Scientist: The target is a 2Fe-2S ferredoxin-type domain-containing protein.
Target sequence: MPTVQLTVQTREGQSLNISVESGDILRTVLMAEKVDLYTTWGKVWQCGGVGNCGTCIVEVRDGAELLSERTPVEKKKLSGKPATWRLACQTLVGDGESTGVVTIATKPQQ
Starting binder, our first reference: DNEFDRQVKEVERMFEEIDRILDKIEKILKRLKKKLGGKSKFLDRLIYIVDQAQFINSQHLLLFRRMAIKIKAAN

This is the structural model for those sequences.
């Protein structure tokens, strides 16, 4: 299985590099690496990764072509937000073939 | 592999069609609520159930895509 290099830039100024198996769910990868993905309210209201709460927002800064297409719920929940925003629980990293680097930022602000 | 890819795309289109149908249902329920003066706990519950069905449908689409990627890589 090819891997995708994921660079995560946190609001707190941290930068992490994670080697992701192609096809893995972005939220699962971030949670396994203990990335602080949610706001305080998000931690209380976590939906278990089904996209219901809309609190797992990340900004894609580079490498968007290596991520899965937005799901219908993602399009609905992020309506009116920048096109670079994704729900981590609705995003696959890699397509099983491509390699490269994806750069995301957690907790984006407009 | 071309046939596998075509079948995967067909299933993805089916998930998208299910989402469109659920969205239509939600819109109709919202219009009914408005005609009834905007106060109906019963319609609120139905709208919530349809919204939840849309979230579940998108999650199933995501998991299907992941499974398709893993199956293709194994072959």
């Amino acid at each position: 299985m090819p891997t995708v290099q994921l660079t995560v830039q946190t609001r707190e100024g941290q930068s992490l590099n994670i080697s992701v198996e192609s096809g893995d769910i972005l939220r699962t990868v971030l949670m396994a690496e203990k990335v602080d993905l949610y706001t305080t309210w998000g931690k209380v209201w976590q939906c278990g990764g089904v996209g219901n709460c809309g609190t797992c927002i990340v900004e894609v800064r580079d490498g968007a072509e290596l991520l899965s297409e937005r799901t219908p719920v993602e399009k609905k929940k992020l309506s009116g937000k920048p096109a670079t925003w994704r729900l981590a629980c609705q995003t696959l990293v890699g397509d099983g073939e491509s390699t490269g680097v994806v750069t995301i930022a957690t907790k984006p602000q407009q | 592999d071309n046939e596998f890819d075509r079948q995967v795309k067909e299933v993805e289109r089916m998930f998208e069609e299910i989402d469109r149908i659920l969205d239509k249902i939600e819109k109709i329920l919202k219009r009914l609520k408005k005609k009834l003066g905007g106060k109906s706990k019963f319609l609120d519950r139905l709208i919530y159930i349809v919204d939840q069905a849309q979230f579940i449908n998108s999650q199933h689409l995501l998991l299907f895509r992941r499974m398709a990627i893993k199956i293709k890589a194994a072959n």
Every structure and every binding effect we discuss is computed, not measured. Would you expect D23A + L62W to help this binder engage the target? D23 is on the binder's helix 1 and L62 on its helix 2.

Colleague: No, it should hinder engagement badly, according to the predictions. In the reference, L62 lies against the target's I25, Q90, T91 and L92, while D23 makes only a faint contact with the target's K76. With both mutations, the model no longer settles on a reliable placement. Tryptophan is much bulkier than leucine, so crowding is a plausible reason, though the two changes aren't separated. The reference stays as it was.

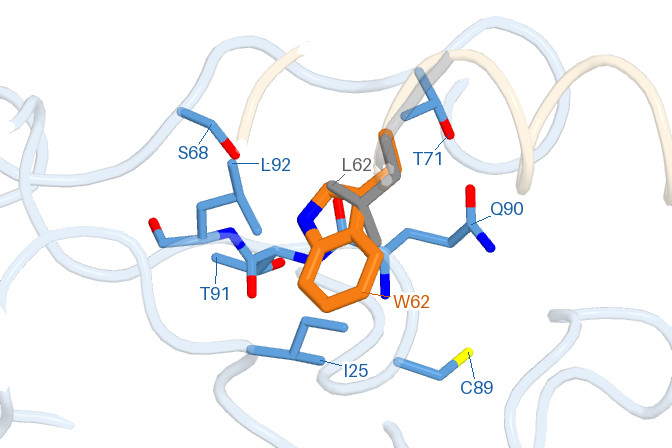
Close-up of L62W laid onto the earlier design's pose, old side chain gray, new one orange, and target residues including I25, Q90, T91 and L92 blue. In every panel, a dashed line is a polar contact in that particular model; only those that persist from model to model count as bonds in the text.

Scientist: Up, down, or flat: predicted binding after L62F + I69H + K72D, all on helix 2?

Colleague: Down, and by a large margin in the predictions. Three contacts are at stake: L62 against I25, Q90, T91 and L92; I69 against the target's G23 and D95; and K72 in a salt bridge with the target's E97. The variant has no dependable modelled pose. K72D puts a negative charge where a positive one faced E97, which probably hurts, but the share of each mutation is unknown. We keep the reference.

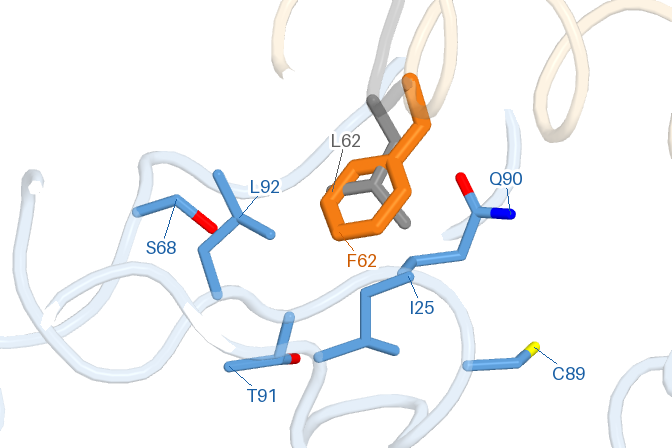
Close-up of L62F, with target residues including I25, C89, Q90, T91 and L92.

Scientist: Relative to the reference, would Q52N + I69Q + K70R be expected to raise or lower predicted binding? These are on helix 2 as well.

Colleague: Lower it, most likely, and by a lot in the predictions. In the reference, Q52 hydrogen-bonds to the target's N52, and I69 touches G23 and D95. K70 forms salt bridges with E21 and D24 and hydrogen-bonds to the backbone of S22. The variant's modelled position can't be trusted. K70R keeps the positive charge, so charge loss isn't the explanation; I69Q swaps a hydrophobic side chain for a polar one, a likelier cost. The reference doesn't change.

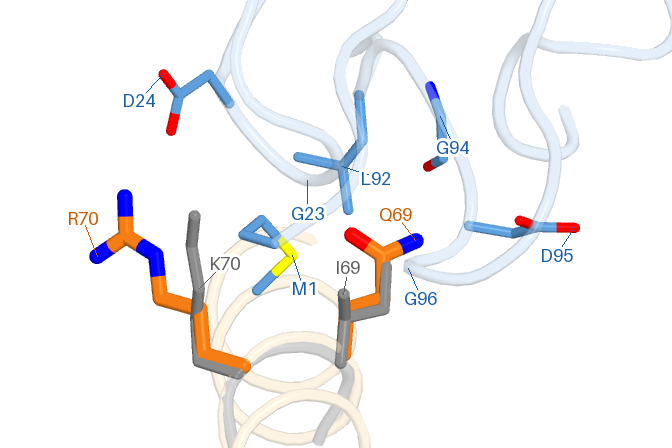
Close-up of I69Q and K70R laid onto the earlier design's pose, with target residues including G23, D24 and D95.

Scientist: A labmate thinks the D19Q + R65Q + I69V variant is predicted to bind the target more poorly than the reference. Is that so? D19 is on helix 1, the other two on helix 2.

Colleague: Yes, your labmate is right: binding is predicted to be plainly weaker, and this time there is a usable model. D19 rested on the target's P72; Q19 has only a slight contact with V73. R65 held E69 through a salt bridge and a hydrogen bond to its backbone; Q65 sits against L92 instead. V69 keeps D95 but loses G23. Glutamine carries no charge, so the lost salt bridge to E69 is a reasonable suspect. The mutations are dropped.

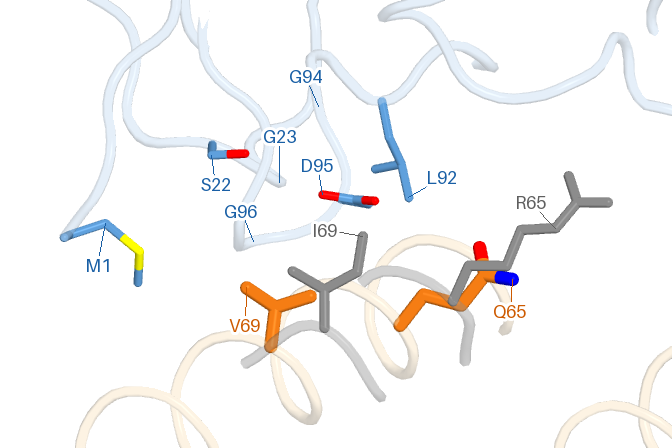
Close-up of I69V and R65Q, with target residues including G23, L92 and D95.

Scientist: Would you expect L63Y + I69Y + K70Y to help the binder engage the target? That's three tyrosines on helix 2.

Colleague: No, it should hinder engagement severely, as modelled. L63 has just a marginal contact with I25, but I69 touches G23 and D95, and K70 pairs with E21 and D24. The prediction gives no trustworthy arrangement for the variant. Tyrosine is neutral, so K70Y gives up the charge that suits those two acids, probably part of the trouble. The reference stands.

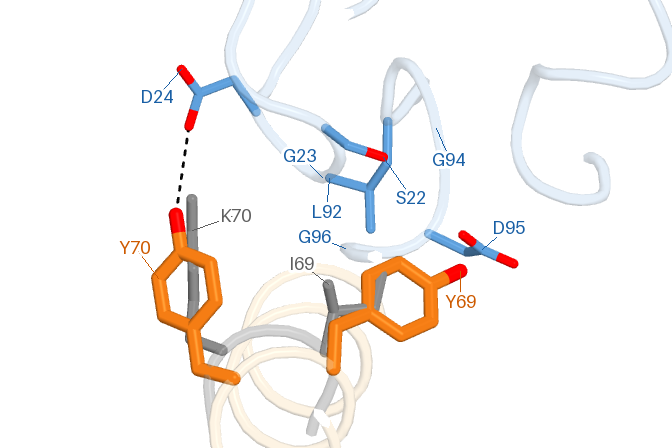
Close-up of I69Y and K70Y, with target residues including G23, D24 and D95.

Scientist: Up, down, or flat: predicted binding after S58Q + L62K + R65F, again on helix 2?

Colleague: Down, and far down by prediction. S58 lies against V73 and hydrogen-bonds to its backbone, L62 covers I25, Q90, T91 and L92, and R65 holds E69. After the change, the binder's location is uncertain in the model. L62K puts a charge where a hydrophobic side chain was, and R65F removes one that faced an acid; both look unfavorable, but they can't be told apart here. Nothing is carried forward.

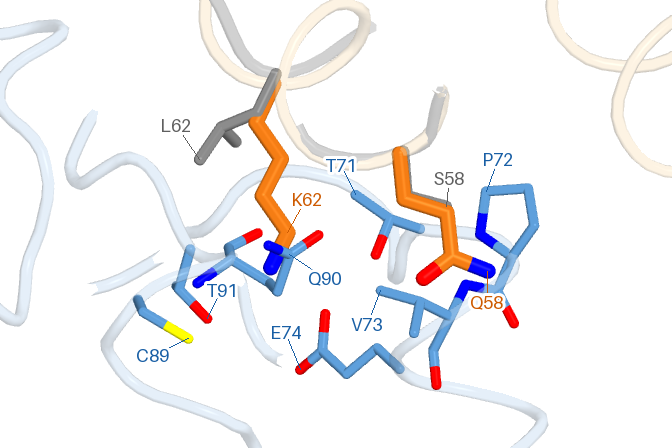
Close-up of L62K and S58Q laid onto the earlier design's pose, with target residues including V73, Q90 and T91.

Scientist: Relative to the reference, would D1S + E16Y be expected to raise or lower predicted binding? D1 is in the loop at the start of the chain, E16 on helix 1.

Colleague: Raise it, most likely, and plainly so in the predictions. Neither original residue has a steady contact with the target, and S1 doesn't gain one. Y16 does: it rests on P72 and hydrogen-bonds to E69 and to the backbone of R70. An aromatic ring against a proline is a favorable pairing, which may explain the gain, although D1S came along and its effect isn't isolated. Both mutations are carried forward, and this variant is the new reference.

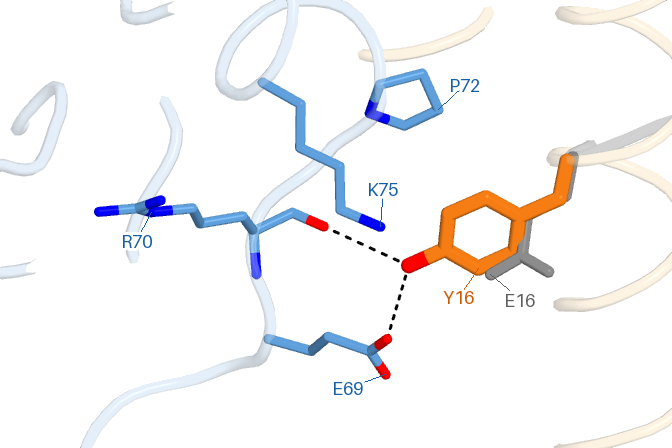
Close-up of E16Y, with target residues E69, R70, P72 and K75.

Scientist: Someone suggests the Q59I + L62Y + R65S variant is predicted to bind more strongly than the new reference. Do you agree? All three are on helix 2.

Colleague: No, it is predicted to bind far more weakly. Q59 has light contacts with G49, V50, C89 and Q90, L62 lies against I25, Q90, T91 and L92, and R65 grips E69. The variant has no settled modelled pose. Serine is short and uncharged, so R65S can't keep the salt bridge with E69, one likely cost among three changes. The reference is unchanged.

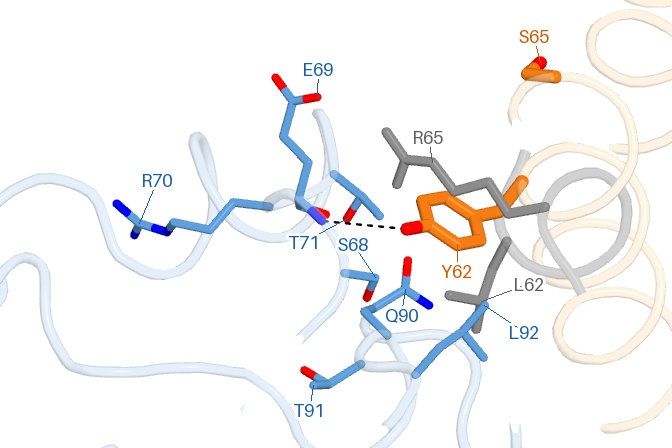
Close-up of L62Y and R65S, with target residues including E69, Q90, T91 and L92.

Scientist: Would L62Y + K72D be expected to help engagement?

Colleague: No, it should hinder it strongly, the predictions say. L62 is the hydrophobic contact with I25, Q90, T91 and L92, and K72 pairs with E97. With both replaced, the computed placement is unreliable. K72D sets one acid near another, and L62Y brings a polar hydroxyl to a hydrophobic contact. Either could contribute. We stay with the same reference.

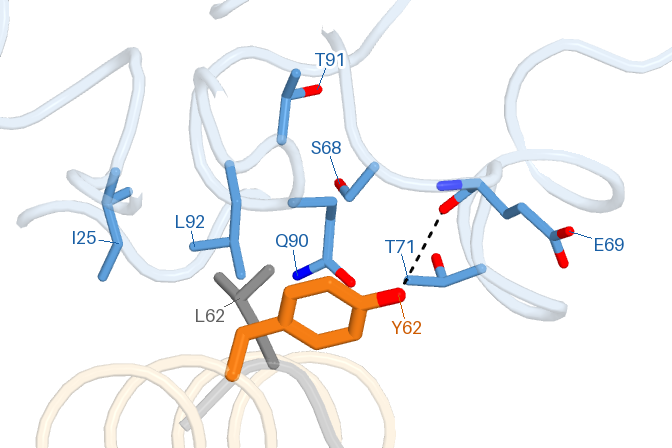
Close-up of L62Y, with target residues including I25, Q90, T91 and L92.

Scientist: Up, down, or flat: predicted binding after Y16E + S58F + I69S? The first of these restores the original residue on helix 1.

Colleague: Down, by a wide margin in the predictions. Y16 gives up its place on P72 and its hydrogen bonds to E69 and the R70 backbone. S58 had hydrogen-bonded to the V73 backbone, and I69 had touched G23 and D95. No reliable pose emerges. Glutamate at 16 would bring a negative charge toward E69, an unfavorable match, but three sites changed together. The mutations are not kept.

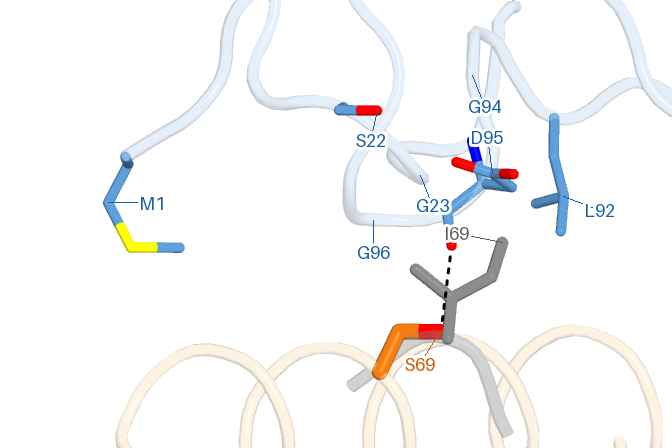
Close-up of I69S, with target residues including G23, L92 and D95.

Scientist: Relative to the reference, would E26K + F55N be expected to raise or lower predicted binding? E26 is on helix 1, F55 on helix 2.

Colleague: Raise it, most likely, and plainly so in the predictions. The contacts don't readily explain why. E26 loses its salt bridge with K76, and K26 finds no steady partner. F55 had touched N52, V73 and K77; N55 keeps only N52, now through a hydrogen bond. Q54 also loses its hydrogen bond to K76. The polar match between N55 and the target's N52 is the one visible gain. Both mutations are carried forward into a new reference.

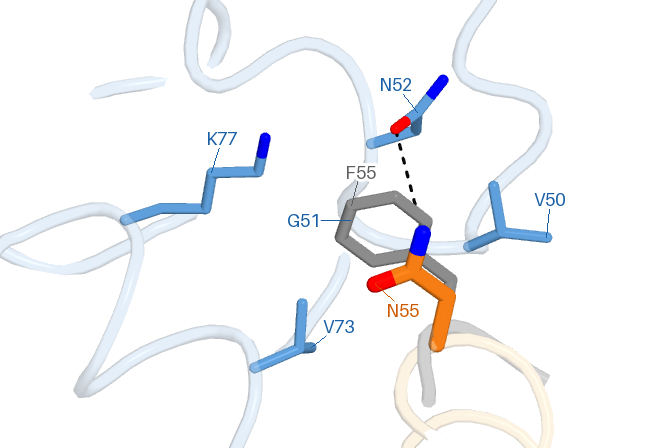
Close-up of F55N, with target residues V50, G51, N52, V73 and K77.

Scientist: My labmate believes the D19A + Q52M + K72E variant is predicted to bind more poorly than this reference. Is that true?

Colleague: Yes, much more poorly, by prediction. A19 still touches P72 but loses D19's salt bridge with K76. M52 drops a contact with N52 that was already faint. K72 had a salt bridge with E97, and E72 has no steady contact at all. Like charges repel, so K72E is probably costly, though D19A removes a charge pairing too. The reference holds.

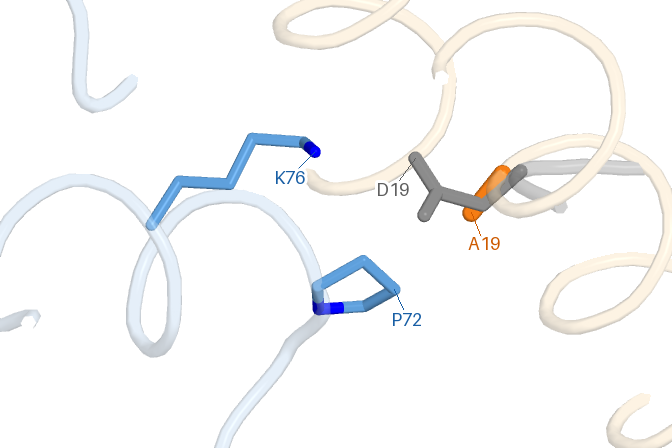
Close-up of D19A, with target residues P72 and K76.

Scientist: Would you expect Y16R + S58L to help the binder engage the target?

Colleague: No, it should hinder engagement heavily, as computed. Y16 rests on P72 and hydrogen-bonds to E69 and the R70 backbone, while S58 hydrogen-bonds to the V73 backbone. The variant's position is left unresolved. Leucine's side chain can't form a hydrogen bond, so S58L must lose that link; Y16R also loses the aromatic ring. Which matters more is unclear. Neither is adopted.

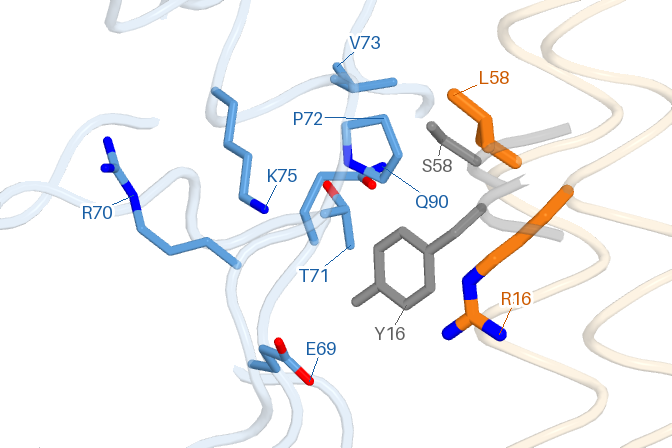
Close-up of S58L and Y16R, with target residues including E69, R70, P72 and V73.

Scientist: Up, down, or flat: predicted binding after L62V + R65V, both on helix 2?

Colleague: Down, plainly but not drastically, in the predictions. V62 still meets I25, Q90 and L92 but loses T71. V65 leaves E69 altogether and touches L92. Nearby, S58 trades the V73 backbone for T71 and Q90, D23 gains a salt bridge with K76, and Y16 and N55 lose their hydrogen bonds to E69 and N52. Valine is smaller than leucine and, unlike arginine, uncharged, so both sites may lose something. The reference remains.

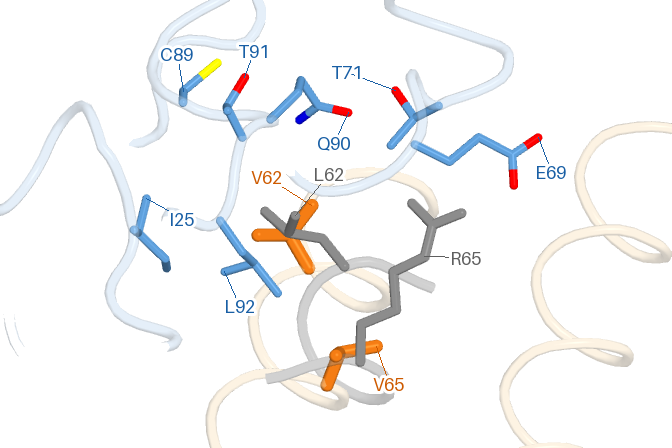
Close-up of L62V and R65V, with target residues including I25, E69, T71, Q90 and L92.

Scientist: Relative to the reference, would Y16H + L62F + I69V be expected to raise or lower predicted binding?

Colleague: Raise it, most likely, and plainly so in the predictions. F62 keeps I25, T71, Q90 and L92 and adds C89 and T91. H16 stays on P72 but loses the hydrogen bonds to E69 and the R70 backbone. V69 keeps both G23 and D95, and S58 now also touches P72. The larger hydrophobic ring at 62 probably helps, though the three mutations aren't separated. L62F also appeared in a variant predicted to be much weaker, beside I69H and K72D, so its company matters. All three are carried forward, giving a new reference.

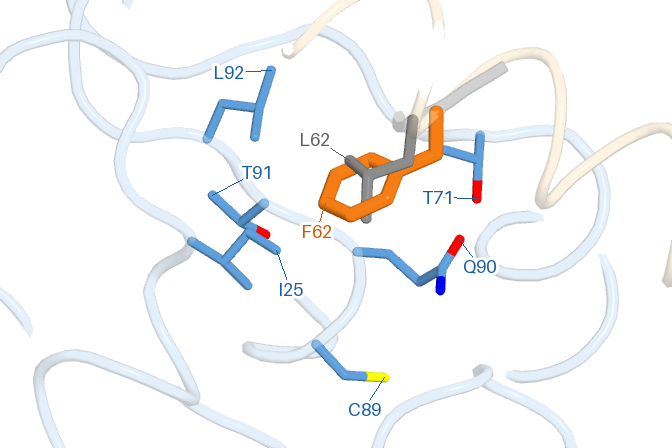
Close-up of L62F, with target residues I25, T71, C89, Q90, T91 and L92.

Scientist: A labmate argues that the V69N + K72Y variant is predicted to bind more strongly than this reference. Is that right?

Colleague: No, it is predicted to bind far more weakly. V69 touches G23 and D95; K72 lies along G96 and E97 and has a salt bridge with E97. The variant has no firm modelled placement. Tyrosine can't replace lysine's charge opposite E97, and asparagine is polar where valine was hydrophobic. Both losses are plausible causes. The reference is kept.

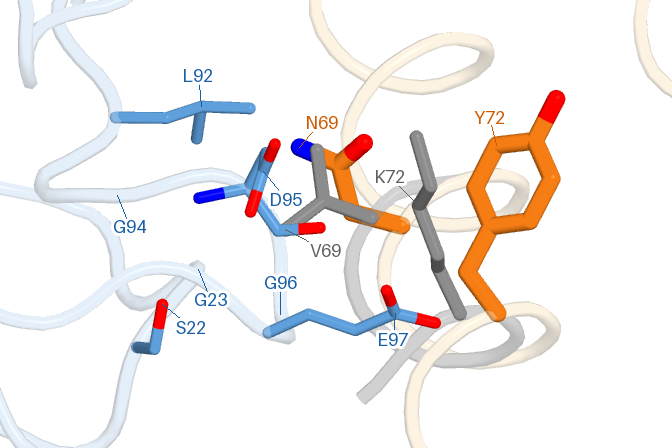
Close-up of V69N and K72Y, with target residues including G23, D95, G96 and E97.

Scientist: Would you expect Q54M + Q59I + K70E to help engagement?

Colleague: No, it should hinder it greatly, by prediction. M54 keeps the same slight contact with K76. I59 exchanges Q59's hydrogen bond to Q90 for contact with V50. E70 loses everything K70 had: salt bridges with E21 and D24, the S22 backbone and G23. R66 gains a salt bridge to D24 and a hydrogen bond to the G23 backbone, but leaves I25. An acid facing two acids is the likeliest problem, though not an isolated one. The mutations are rejected.

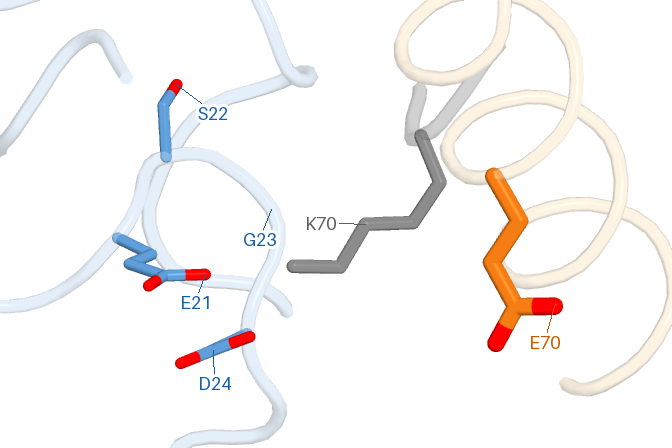
Close-up of K70E, with target residues E21, S22, G23 and D24.

Scientist: So which design ends up on top, and how does it compare with the start?

Colleague: The last reference, the one with Y16H + L62F + I69V. Against the starting design it carries D1S, E16H, E26K, F55N, L62F and I69V, and its predicted binding is far better.
Final binder: SNEFDRQVKEVERMFHEIDRILDKIKKILKRLKKKLGGKSKFLDRLIYIVDQAQNINSQHLFLFRRMAVKIKAAN

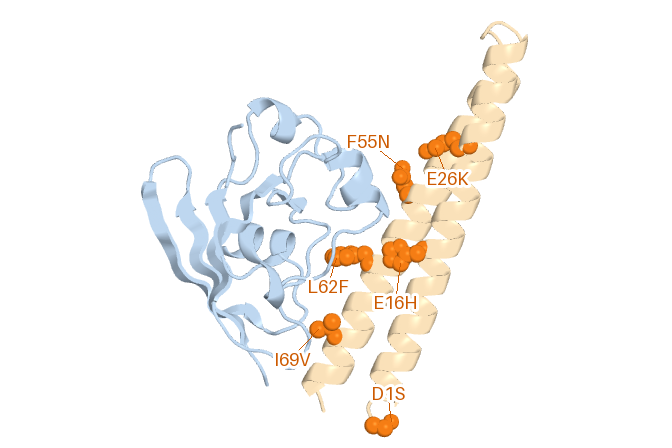
The whole final complex, target pale blue and binder pale orange, with the side chains that differ from the start as orange spheres.

Scientist: What does this target want from a binder, then?

Colleague: The predictions favor a helix 2 with a hydrophobic middle and basic residues around it. At 62, they favor a hydrophobic side chain against I25, Q90 and L92. Phenylalanine is in the best design, though it also appeared in one poor combination, while valine, tyrosine, tryptophan and lysine came only in variants predicted to be weaker. At 69, a compact hydrophobic residue such as valine or isoleucine suits G23 and D95; histidine, glutamine, serine, asparagine and tyrosine all appeared in ones predicted to be much weaker.

Scientist: And the charged positions?

Colleague: Keep lysine at 70, facing E21 and D24, and at 72, facing E97. Every replacement there came with a large predicted loss, even K70R, which kept the charge but had two other mutations beside it. Arginine at 65 suits E69, and all four substitutes came in variants predicted to be weaker. Avoid acids at 70 and 72 above all.

Scientist: What about the rest?

Colleague: Keep serine at 58, which hydrogen-bonds to the V73 backbone; glutamine, phenylalanine and leucine all came with large predicted losses. Glutamine at 59 can reach Q90, and both variants with isoleucine there fared much worse in the predictions. On helix 1, an aromatic residue at 16 suits P72, whether tyrosine or histidine, and D19 also rests on P72. Asparagine at 55 meets N52, though why that variant improved is unclear. Since no mutation was tried alone, these are preferences to test, not rules.